# Fitting an antibody to a helix-turn-helix surface

Charged side chains, small hydrophobic patches and exposed backbone each ask for a different chemical partner. This site, on a helix-turn-helix domain-containing protein from Clostridia, presented all three close together to an antibody Fv. Every structure here was computed, as was every judgment of whether a mutation strengthened, weakened or preserved binding.

Target: MDAAGLGNRIHEVRRRAGISSDKLAELCDVGAVHIRKIESGSKVPSIQLFTRICNALQISPHYLLQDSLNGEITQG

Starting Fv: VH: EVQLQQSGPELEKPGASVKISCKASGYTFTNYYMNWVKQSNGKSLEWIGNIYPKFDLISYNQKFKGRATLTVDKSSSTAYMQLKSLTSEDSAVYYCARLIIEIMGMDYWGQGTTLTVSS VL: DIQMTQSPASLSASVGETVTITCRASKNIRKFLAWYQQKQGKSPQLLVYNANNLAEGVPSRFSGSGSGTQFSLKINSLQPEDFGSYYCQHGDELPLTFGGGTKLEIK

Backbone model:
């Protein structure tokens, strides 16, 4: 798992969507520090939190995970 | 098929307000950002703002903040843009457009609503 | 705000010619650049996204290129239906901004 790649993509999508880290944390029902740690790559979200992040940003899981994936194929 | 059907032409006086609608069909309305774009003199394009209907998340171009109000009615899959304190500079064609966040591009556009503001 | 400088503002060309329209961003927008085609009296239509990917249904005679601050749209072998206006748009941050447009007219 490329935690830094995942975190960077979450950060960049959030920024382009105009959503603050505090607002994303609110939408995902977690603390803002937790979101910041995920975006920095210090923490990897649970699958449940990752799903909430995708829904909040309206972004595909594949887009966020592509730095950890082998192109079109999920490594599992 | 995805369709965005906008309300008809508007004629208003300076100082009035107008509310333009954009009815979406052919996709899950709440899952996509709806954008509003102004086209002046048949050429200049300006982004007004967008709304993510699922959470009513709204972003405005600072140029329009305070005068434009974006809303949605999820039950009718309809987005609205209200513009108040109209001047002749607001005379333009206004478009709604669906944004794809992954590419930050607008893949489907409404037919446009012409607003004329004159004394 | 990121300024998008599009050139030329107007362009006359004959059917069968190849034309290139350019767009310059005031800061690095990576590849978050879209191109739109607007025919007279119609709404804009997405033509290219992420600088070089054709939208669904767009003929292969269109191609986009560039990254960073310099971008181009090339139209090979112009067809009658290609005349109209073209706009670039960045998506690297909000607000989204558009180039000033290029009107492509038949010579």
């Amino acid at each position: 798992m490329d935690a830094a790649g995942l975190g960077n993509r979450i950060h960049e999508v959030r920024r382009r969507a105009g959503i603050s880290s505090d607002k994303l944390a609110e939408l995902c029902d977690v603390g803002a520090v937790h979101i910041r740690k995920i975006e920095s790559g210090s923490k990897v979200p649970s699958i449940q939190l990752f799903t909430r992040i995708c829904n909040a940003l309206q972004i595909s899981p594949h887009y966020l995970l592509q730095d950890s994936l082998n192109g079109e194929i999920t490594q599992g | 098929e995805v369709q965005l059907q906008q309300s008809g032409p508007e004629l208003e006086k300076p100082g009035a307000s107008v509310k333009i609608s954009c009815k979406a069909s052919g996709y899950t309305f709440t899952n996509y950002y709806m954008n509003w774009v102004k086209q002046s003199n048949g050429k200049s394009l300006e982004w007004i703002g967008n709304i993510y209907p699922k959470f009513d998340l709204i972003s405005y171009n600072q140029k329009f903040k305070g005068r434009a109000t974006l809303t949605v009615d999820k039950s009718s899959s309809t987005a609205y843009m209200q513009l108040k304190s109209l001047t002749s500079e607001d005379s333009a064609v206004y478009y709604c457009a669906r944004l794809i966040i992954e590419i930050m591009g607008m893949d489907y556009w409404g037919q446009g609503t012409t607003l004329t503001v004159s004394s | 705000d990121i300024q998008m400088t599009q050139s030329p503002a107007s362009l006359s060309a004959s059917v069968g010619e190849t034309v290139t329209i350019t767009c310059r961003a005031s800061k690095n927008i990576r590849k978050f650049l879209a191109w739109y085609q607007q025919k007279q009296g119609k709404s804009p239509q997405l033509l290219v996204y992420n600088a070089n990917n054709l939208a669904e249904g767009v003929p292969s005679r269109f191609s986009g290129s560039g990254s960073g601050t310099q971008f181009s749209l090339k139209i090979n072998s112009l067809q009658p239906e290609d005349f109209g206006s073209y706009y670039c748009q960045h998506g690297d941050e909000l607000p989204l901004t558009f180039g000033g447009g290029t009107k492509l007219e038949i010579k």

Antibody residues are marked HC (heavy chain) or LC (light chain) and numbered sequentially along each chain; unmarked residues are the target's. Each mutant was built from, and compared with, the parent sequence, meaning the best design up to that point.

At the start, CDR-H2 lay against Ile19, Lys23, Leu27 and Ala56, while CDR-H3 reached Arg16, Ala17, Ile59 and Tyr63. The light chain faced a charged helix bearing Glu12, Arg15 and Arg16.

## HC phenylalanine 55 to leucine, LC leucine 94 to phenylalanine

This pair of mutations was modeled, and it appeared to impair binding severely. HC Phe55 in CDR-H2 had rested on Leu27 and Ala56, and LC Leu94 in CDR-L3 had grazed Arg16, Ala17 and Gly18. The mutant yielded no reliable complex, so neither mutation could be singled out.

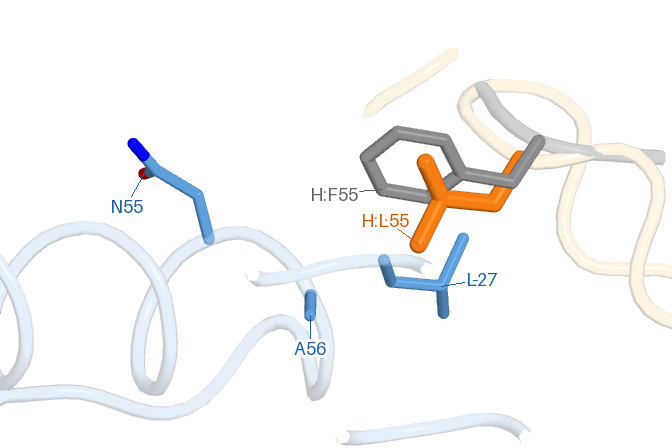
HC phenylalanine 55 to leucine, overlaid on the parent's pose near Leu27, Asn55 and Ala56, with the old side chain gray, the new one orange and target residues blue. The close-ups each come from a single predicted structure, whose polar contacts are dashed; the text goes by what most predictions agree on, which may be fewer bonds.

## HC tyrosine 52 to isoleucine, HC serine 59 to leucine

Predicted affinity after these CDR-H2 mutations rose sharply. HC Tyr52 had hydrogen-bonded to the Asn55 backbone and leaned on Gln58; isoleucine packed against Ile19 instead. HC Leu59 covered Gly18, which serine had only brushed, and HC Tyr33 gained contact with Gln58 and a hydrogen bond to the Leu57 backbone. Better nonpolar coverage of the Gly18–Ile19 loop plausibly helped, though the credit belonged to the pair. This mutant became the parent sequence.

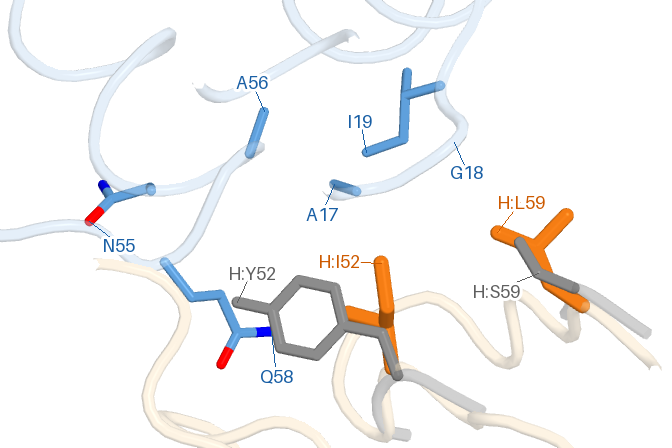
HC tyrosine 52 to isoleucine and HC serine 59 to leucine, with Gly18, Ile19, Asn55 and Gln58.

## HC tyrosine 33 to phenylalanine

This CDR-H1 mutant was predicted to bind more weakly than the parent sequence. The ring still sat against Ala17 and Gln58, but without its hydroxyl it could not bond to the Leu57 backbone, a likely cause of the drop. Backbone hydrogen bonds from HC Asn31 to Gln58 and HC Ile101 to Arg16 also disappeared.

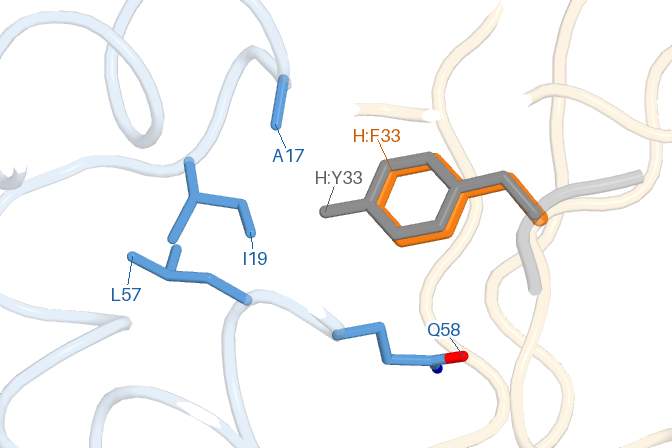
HC tyrosine 33 to phenylalanine, with Ala17, Leu57 and Gln58.

## HC tyrosine 33 to histidine

Histidine at the same position appeared in the model to leave binding unaffected. It gave up Ala17 but kept the Gln58 contact and the bond to the Leu57 backbone, suggesting that this bond mattered more than ring size. The parent sequence stayed, as it did after every tie.

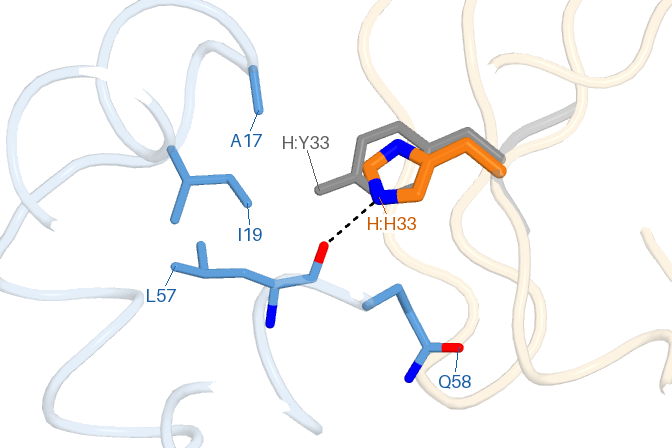
HC tyrosine 33 to histidine, with Ala17, Leu57 and Gln58.

## HC glutamate 102 to leucine, LC aspartate 92 to tyrosine

With these two acidic residues replaced, computed affinity fell steeply. In CDR-H3, leucine kept glutamate's packing against Ile59 and Tyr63 but lost its hydrogen bond to the Ser60 backbone. In CDR-L3, tyrosine lay against Arg15 without aspartate's salt bridge. HC Asn31 and HC Tyr33 lost their hydrogen bonds too, and new contacts with Arg16, Ala17 and Gly18 evidently did not compensate.

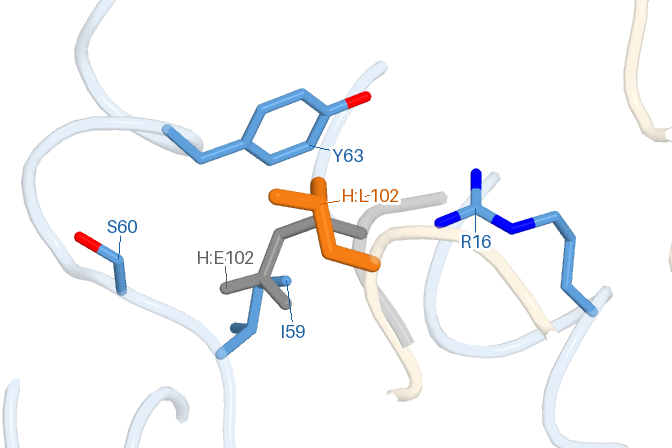
HC glutamate 102 to leucine, with Arg16, Ile59, Ser60 and Tyr63.

## HC isoleucine 52 to alanine

The alanine mutant was expected to bind less tightly than its parent. Its methyl group no longer reached Ile19, and HC Ile101 lost contact with Ile59. HC Lys54 picked up hydrogen bonds to Asn55 and Gln58, but these apparently could not replace the hydrophobic packing.

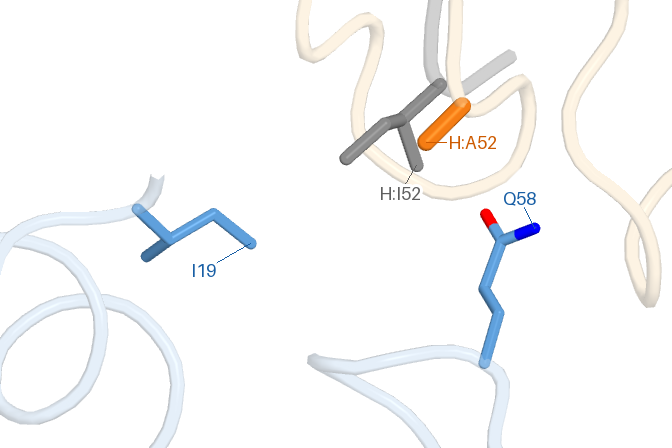
HC isoleucine 52 to alanine, with Ile19 and Gln58.

## HC asparagine 31 to serine

Modeling this CDR-H1 mutation showed essentially no change in binding. The hydrogen bond to Gln58 survived, as suited a contact made through the backbone, which serine supplied equally well.

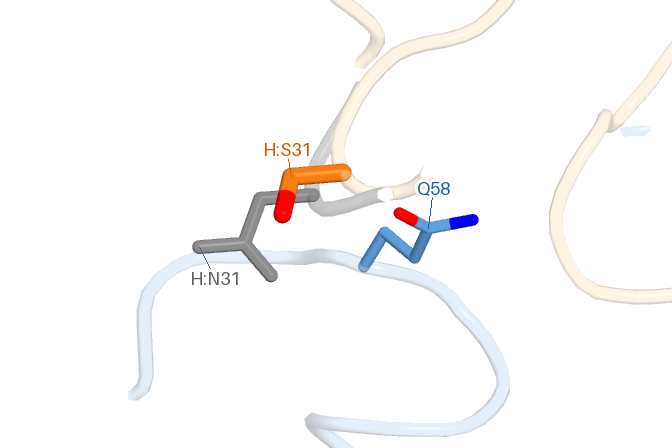
HC asparagine 31 to serine, with Gln58.

## HC phenylalanine 55 to isoleucine

Predicted affinity was maintained with isoleucine here. It covered Leu27 and Ala56 as phenylalanine had, while neighboring HC Lys54 gained contact with Gln58. This hydrophobic patch did not seem to require an aromatic ring.

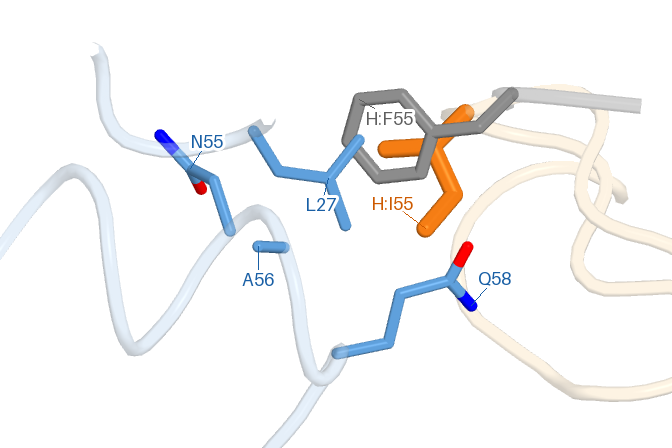
HC phenylalanine 55 to isoleucine, with Leu27, Asn55, Ala56 and Gln58.

## HC threonine 30 to serine

This CDR-H1 mutant was computed to bind about as strongly as the parent sequence. Both HC Thr30 and HC Asn31 had made backbone hydrogen bonds to Gln58, and both bonds vanished, suggesting that they contributed little.

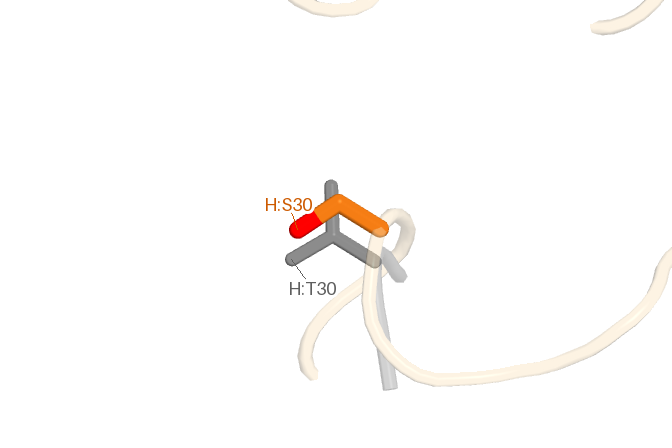
HC threonine 30 to serine, with no target residue close enough to be drawn.

## HC lysine 54 to glutamine, HC glutamate 102 to leucine

In the model, this combination greatly impaired binding. HC position 54 in CDR-H2 only skimmed the target with either side chain. HC Leu102 again kept Ile59 and Tyr63 but missed the Ser60 backbone, and the bond from HC Tyr33 to Leu57 was among those lost. Suspicion fell on the glutamate mutation, though it was not isolated.

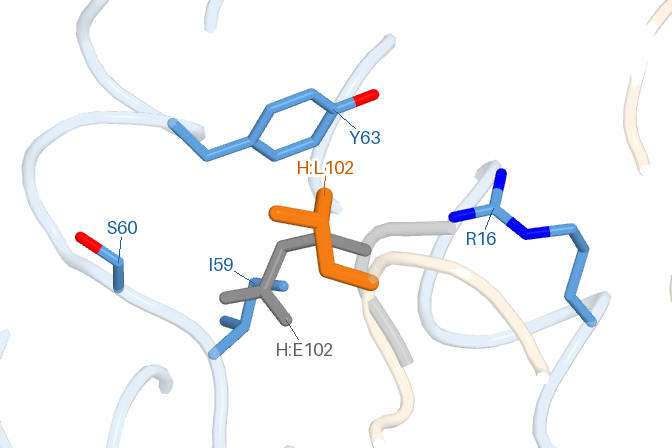
HC glutamate 102 to leucine, with Arg16, Ile59, Ser60 and Tyr63.

## HC leucine 57 to isoleucine, LC aspartate 92 to tryptophan

Computed affinity following these mutations held steady. In CDR-H2, isoleucine kept Lys23 and traded Ile19 for Leu27. Tryptophan replaced the Arg15 salt bridge with packing and retained the backbone hydrogen bond, while LC Arg30 lost its charge interactions with Glu12, Arg15 and Arg16. The bridge to Arg15 thus seemed replaceable, although opposing effects might have canceled.

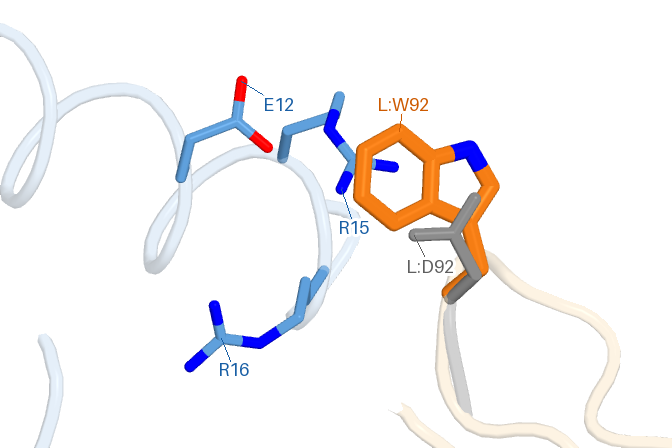
LC aspartate 92 to tryptophan, with Glu12, Arg15 and Arg16.

## HC isoleucine 101 to aspartate

This CDR-H3 mutant was predicted to bind far more weakly than its parent. Isoleucine had nestled against Ala17 and Ile59, with its backbone bonded to Arg16; with aspartate, no dependable pose emerged. Stripping water from a carboxylate to place it against nonpolar residues was probably too costly.

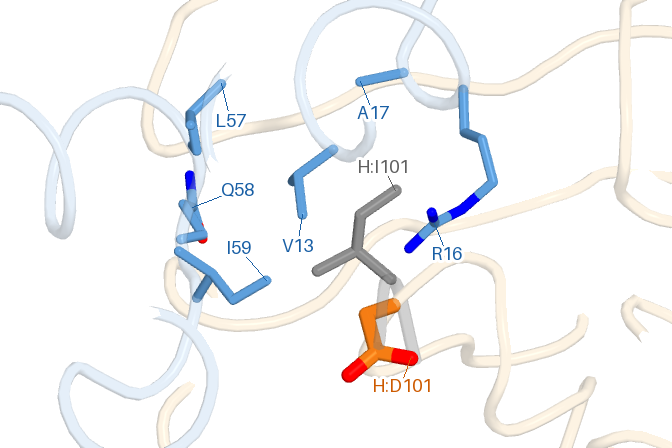
HC isoleucine 101 to aspartate, overlaid on the parent's pose near Val13, Arg16, Ala17 and Ile59.

## LC leucine 94 to asparagine

When modeled, asparagine appeared to weaken binding. Leucine had touched Arg16, Ala17 and Gly18 only lightly, and its polar replacement made no consistent contact at all. Even loose nonpolar cover may have been useful here.

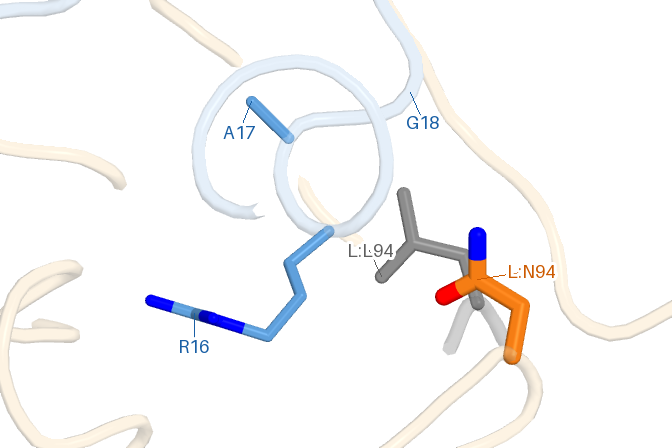
LC leucine 94 to asparagine, with Arg16, Ala17 and Gly18.

## HC phenylalanine 55 to asparagine, HC glutamate 102 to leucine

Expected affinity after this pair dropped heavily, and the complex could not be placed with confidence. One mutation offered a polar amide to the Leu27–Ala56 patch, and the other removed the carboxylate that had bonded to Ser60. Either could have contributed.

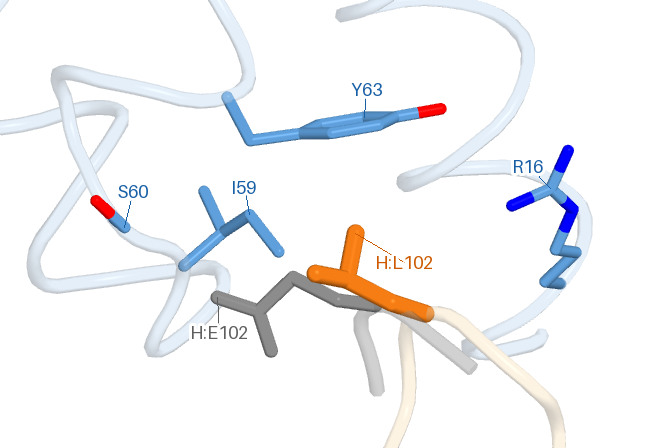
HC glutamate 102 to leucine, with Arg16, Ile59, Ser60 and Tyr63.

## HC phenylalanine 55 to leucine

Evaluated alone, leucine gave a mutant predicted to bind more weakly than the parent sequence. It still touched Leu27 and Ala56, just as the tolerated isoleucine had, so the contacts did not explain the difference. Hydrophobicity alone was apparently not enough.

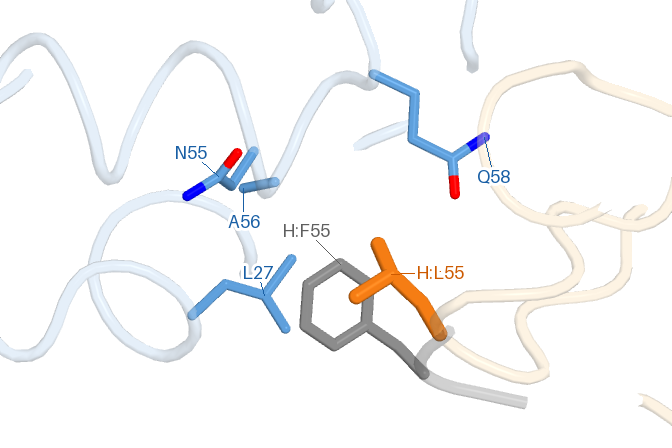
HC phenylalanine 55 to leucine, with Leu27, Asn55, Ala56 and Gln58.

## HC tyrosine 32 to aspartate

This CDR-H1 mutation reduced modeled binding. Tyrosine had made a backbone hydrogen bond to Gln58, which aspartate scarcely reached. Since similar bonds nearby had proved expendable, the added charge or the loss of a ring supporting the loop may have mattered more.

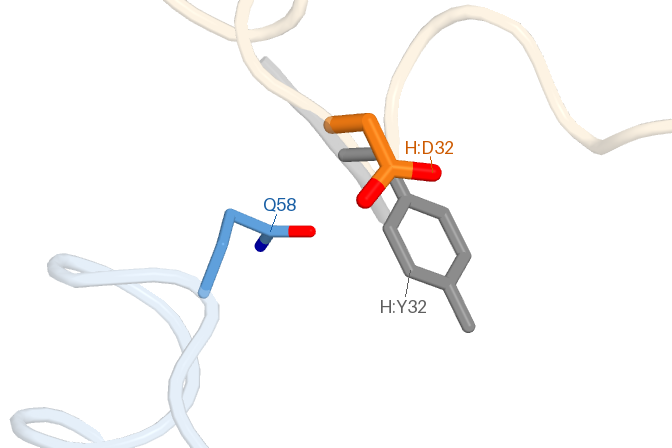
HC tyrosine 32 to aspartate, with Gln58.

## HC lysine 54 to arginine, HC glutamate 102 to leucine

Predicted affinity for this pair fell far below the parent's. Arginine preserved lysine's charge and its glancing contact with Asn55 and Gln58. HC Leu102 packed as before without the Ser60 bond, and HC Tyr33 again let go of Leu57. Such a conservative partner mutation strengthened the inference that HC Glu102 was important.

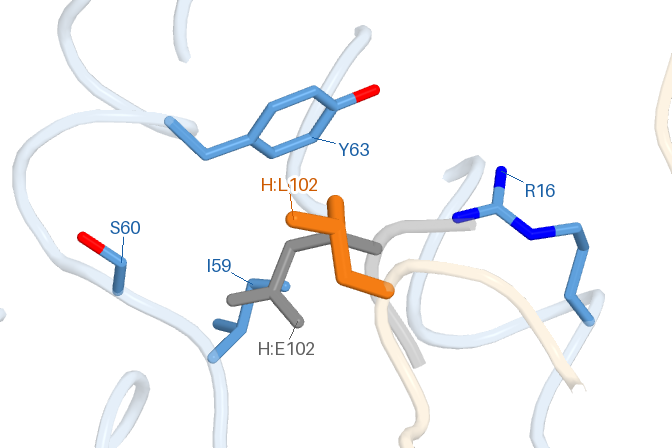
HC glutamate 102 to leucine, with Arg16, Ile59, Ser60 and Tyr63.

## LC arginine 30 to glutamine

This CDR-L1 mutant was computed to bind more strongly than the parent sequence. Arginine had formed a salt bridge with Glu12 but also sat near the positive charges of Arg15 and Arg16. Neutral glutamine made only faint contact, and LC Leu94 settled against Ala17. Relief of repulsion probably outweighed the lost bridge, and the mutation was kept.

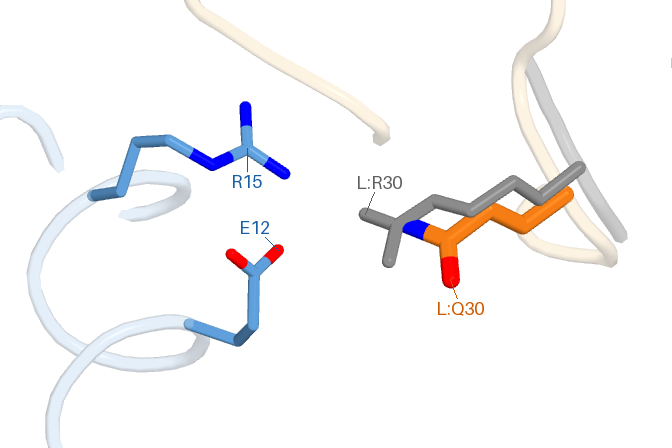
LC arginine 30 to glutamine, with Glu12 and Arg15.

## What this target asked of a binder

The best design carried HC tyrosine 52 to isoleucine, HC serine 59 to leucine and LC arginine 30 to glutamine. It had a confidently modeled interface and was predicted to bind far better than the starting Fv.

Final Fv: VH: EVQLQQSGPELEKPGASVKISCKASGYTFTNYYMNWVKQSNGKSLEWIGNIIPKFDLILYNQKFKGRATLTVDKSSSTAYMQLKSLTSEDSAVYYCARLIIEIMGMDYWGQGTTLTVSS VL: DIQMTQSPASLSASVGETVTITCRASKNIQKFLAWYQQKQGKSPQLLVYNANNLAEGVPSRFSGSGSGTQFSLKINSLQPEDFGSYYCQHGDELPLTFGGGTKLEIK

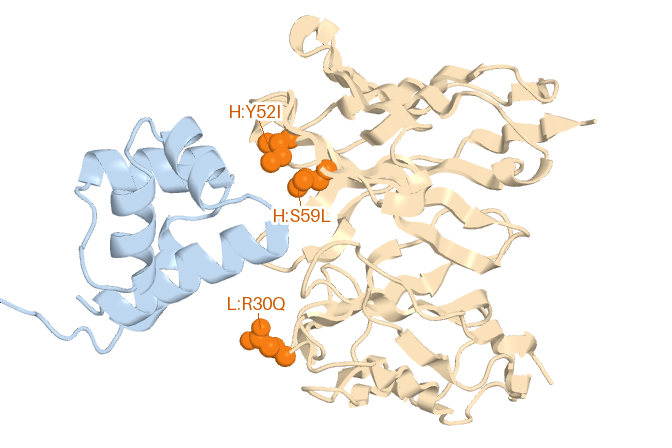
The final complex, with the target pale blue, the binder pale orange and side chains that differ from the start as orange spheres.

The predictions favored nonpolar coverage around Ala17, Gly18, Ile19 and Ile59, supplied by HC Leu57, HC Leu59, HC Ile101 and LC Leu94. HC position 52 preferred isoleucine to alanine, although its Ile19 contact was not evident in the final model. The Leu27–Ala56 patch accepted phenylalanine or isoleucine at HC position 55, with leucine faring worse.

They also favored polar partners for exposed target backbone: tyrosine or histidine at HC position 33 for Leu57, and probably glutamate at HC position 102 for Ser60. Every mutant with leucine there did far worse, but each carried a second mutation. HC positions 30 and 31 both tolerated serine.

Along the charged helix, HC Met104 and LC Phe32 packed against Arg16 and LC Asp92 paired with Arg15, while LC position 30 did better with neutral glutamine than with arginine. The predictions argued against that positive charge beside the target's arginines, against aspartate at HC positions 32 and 101, and against asparagine at LC position 94.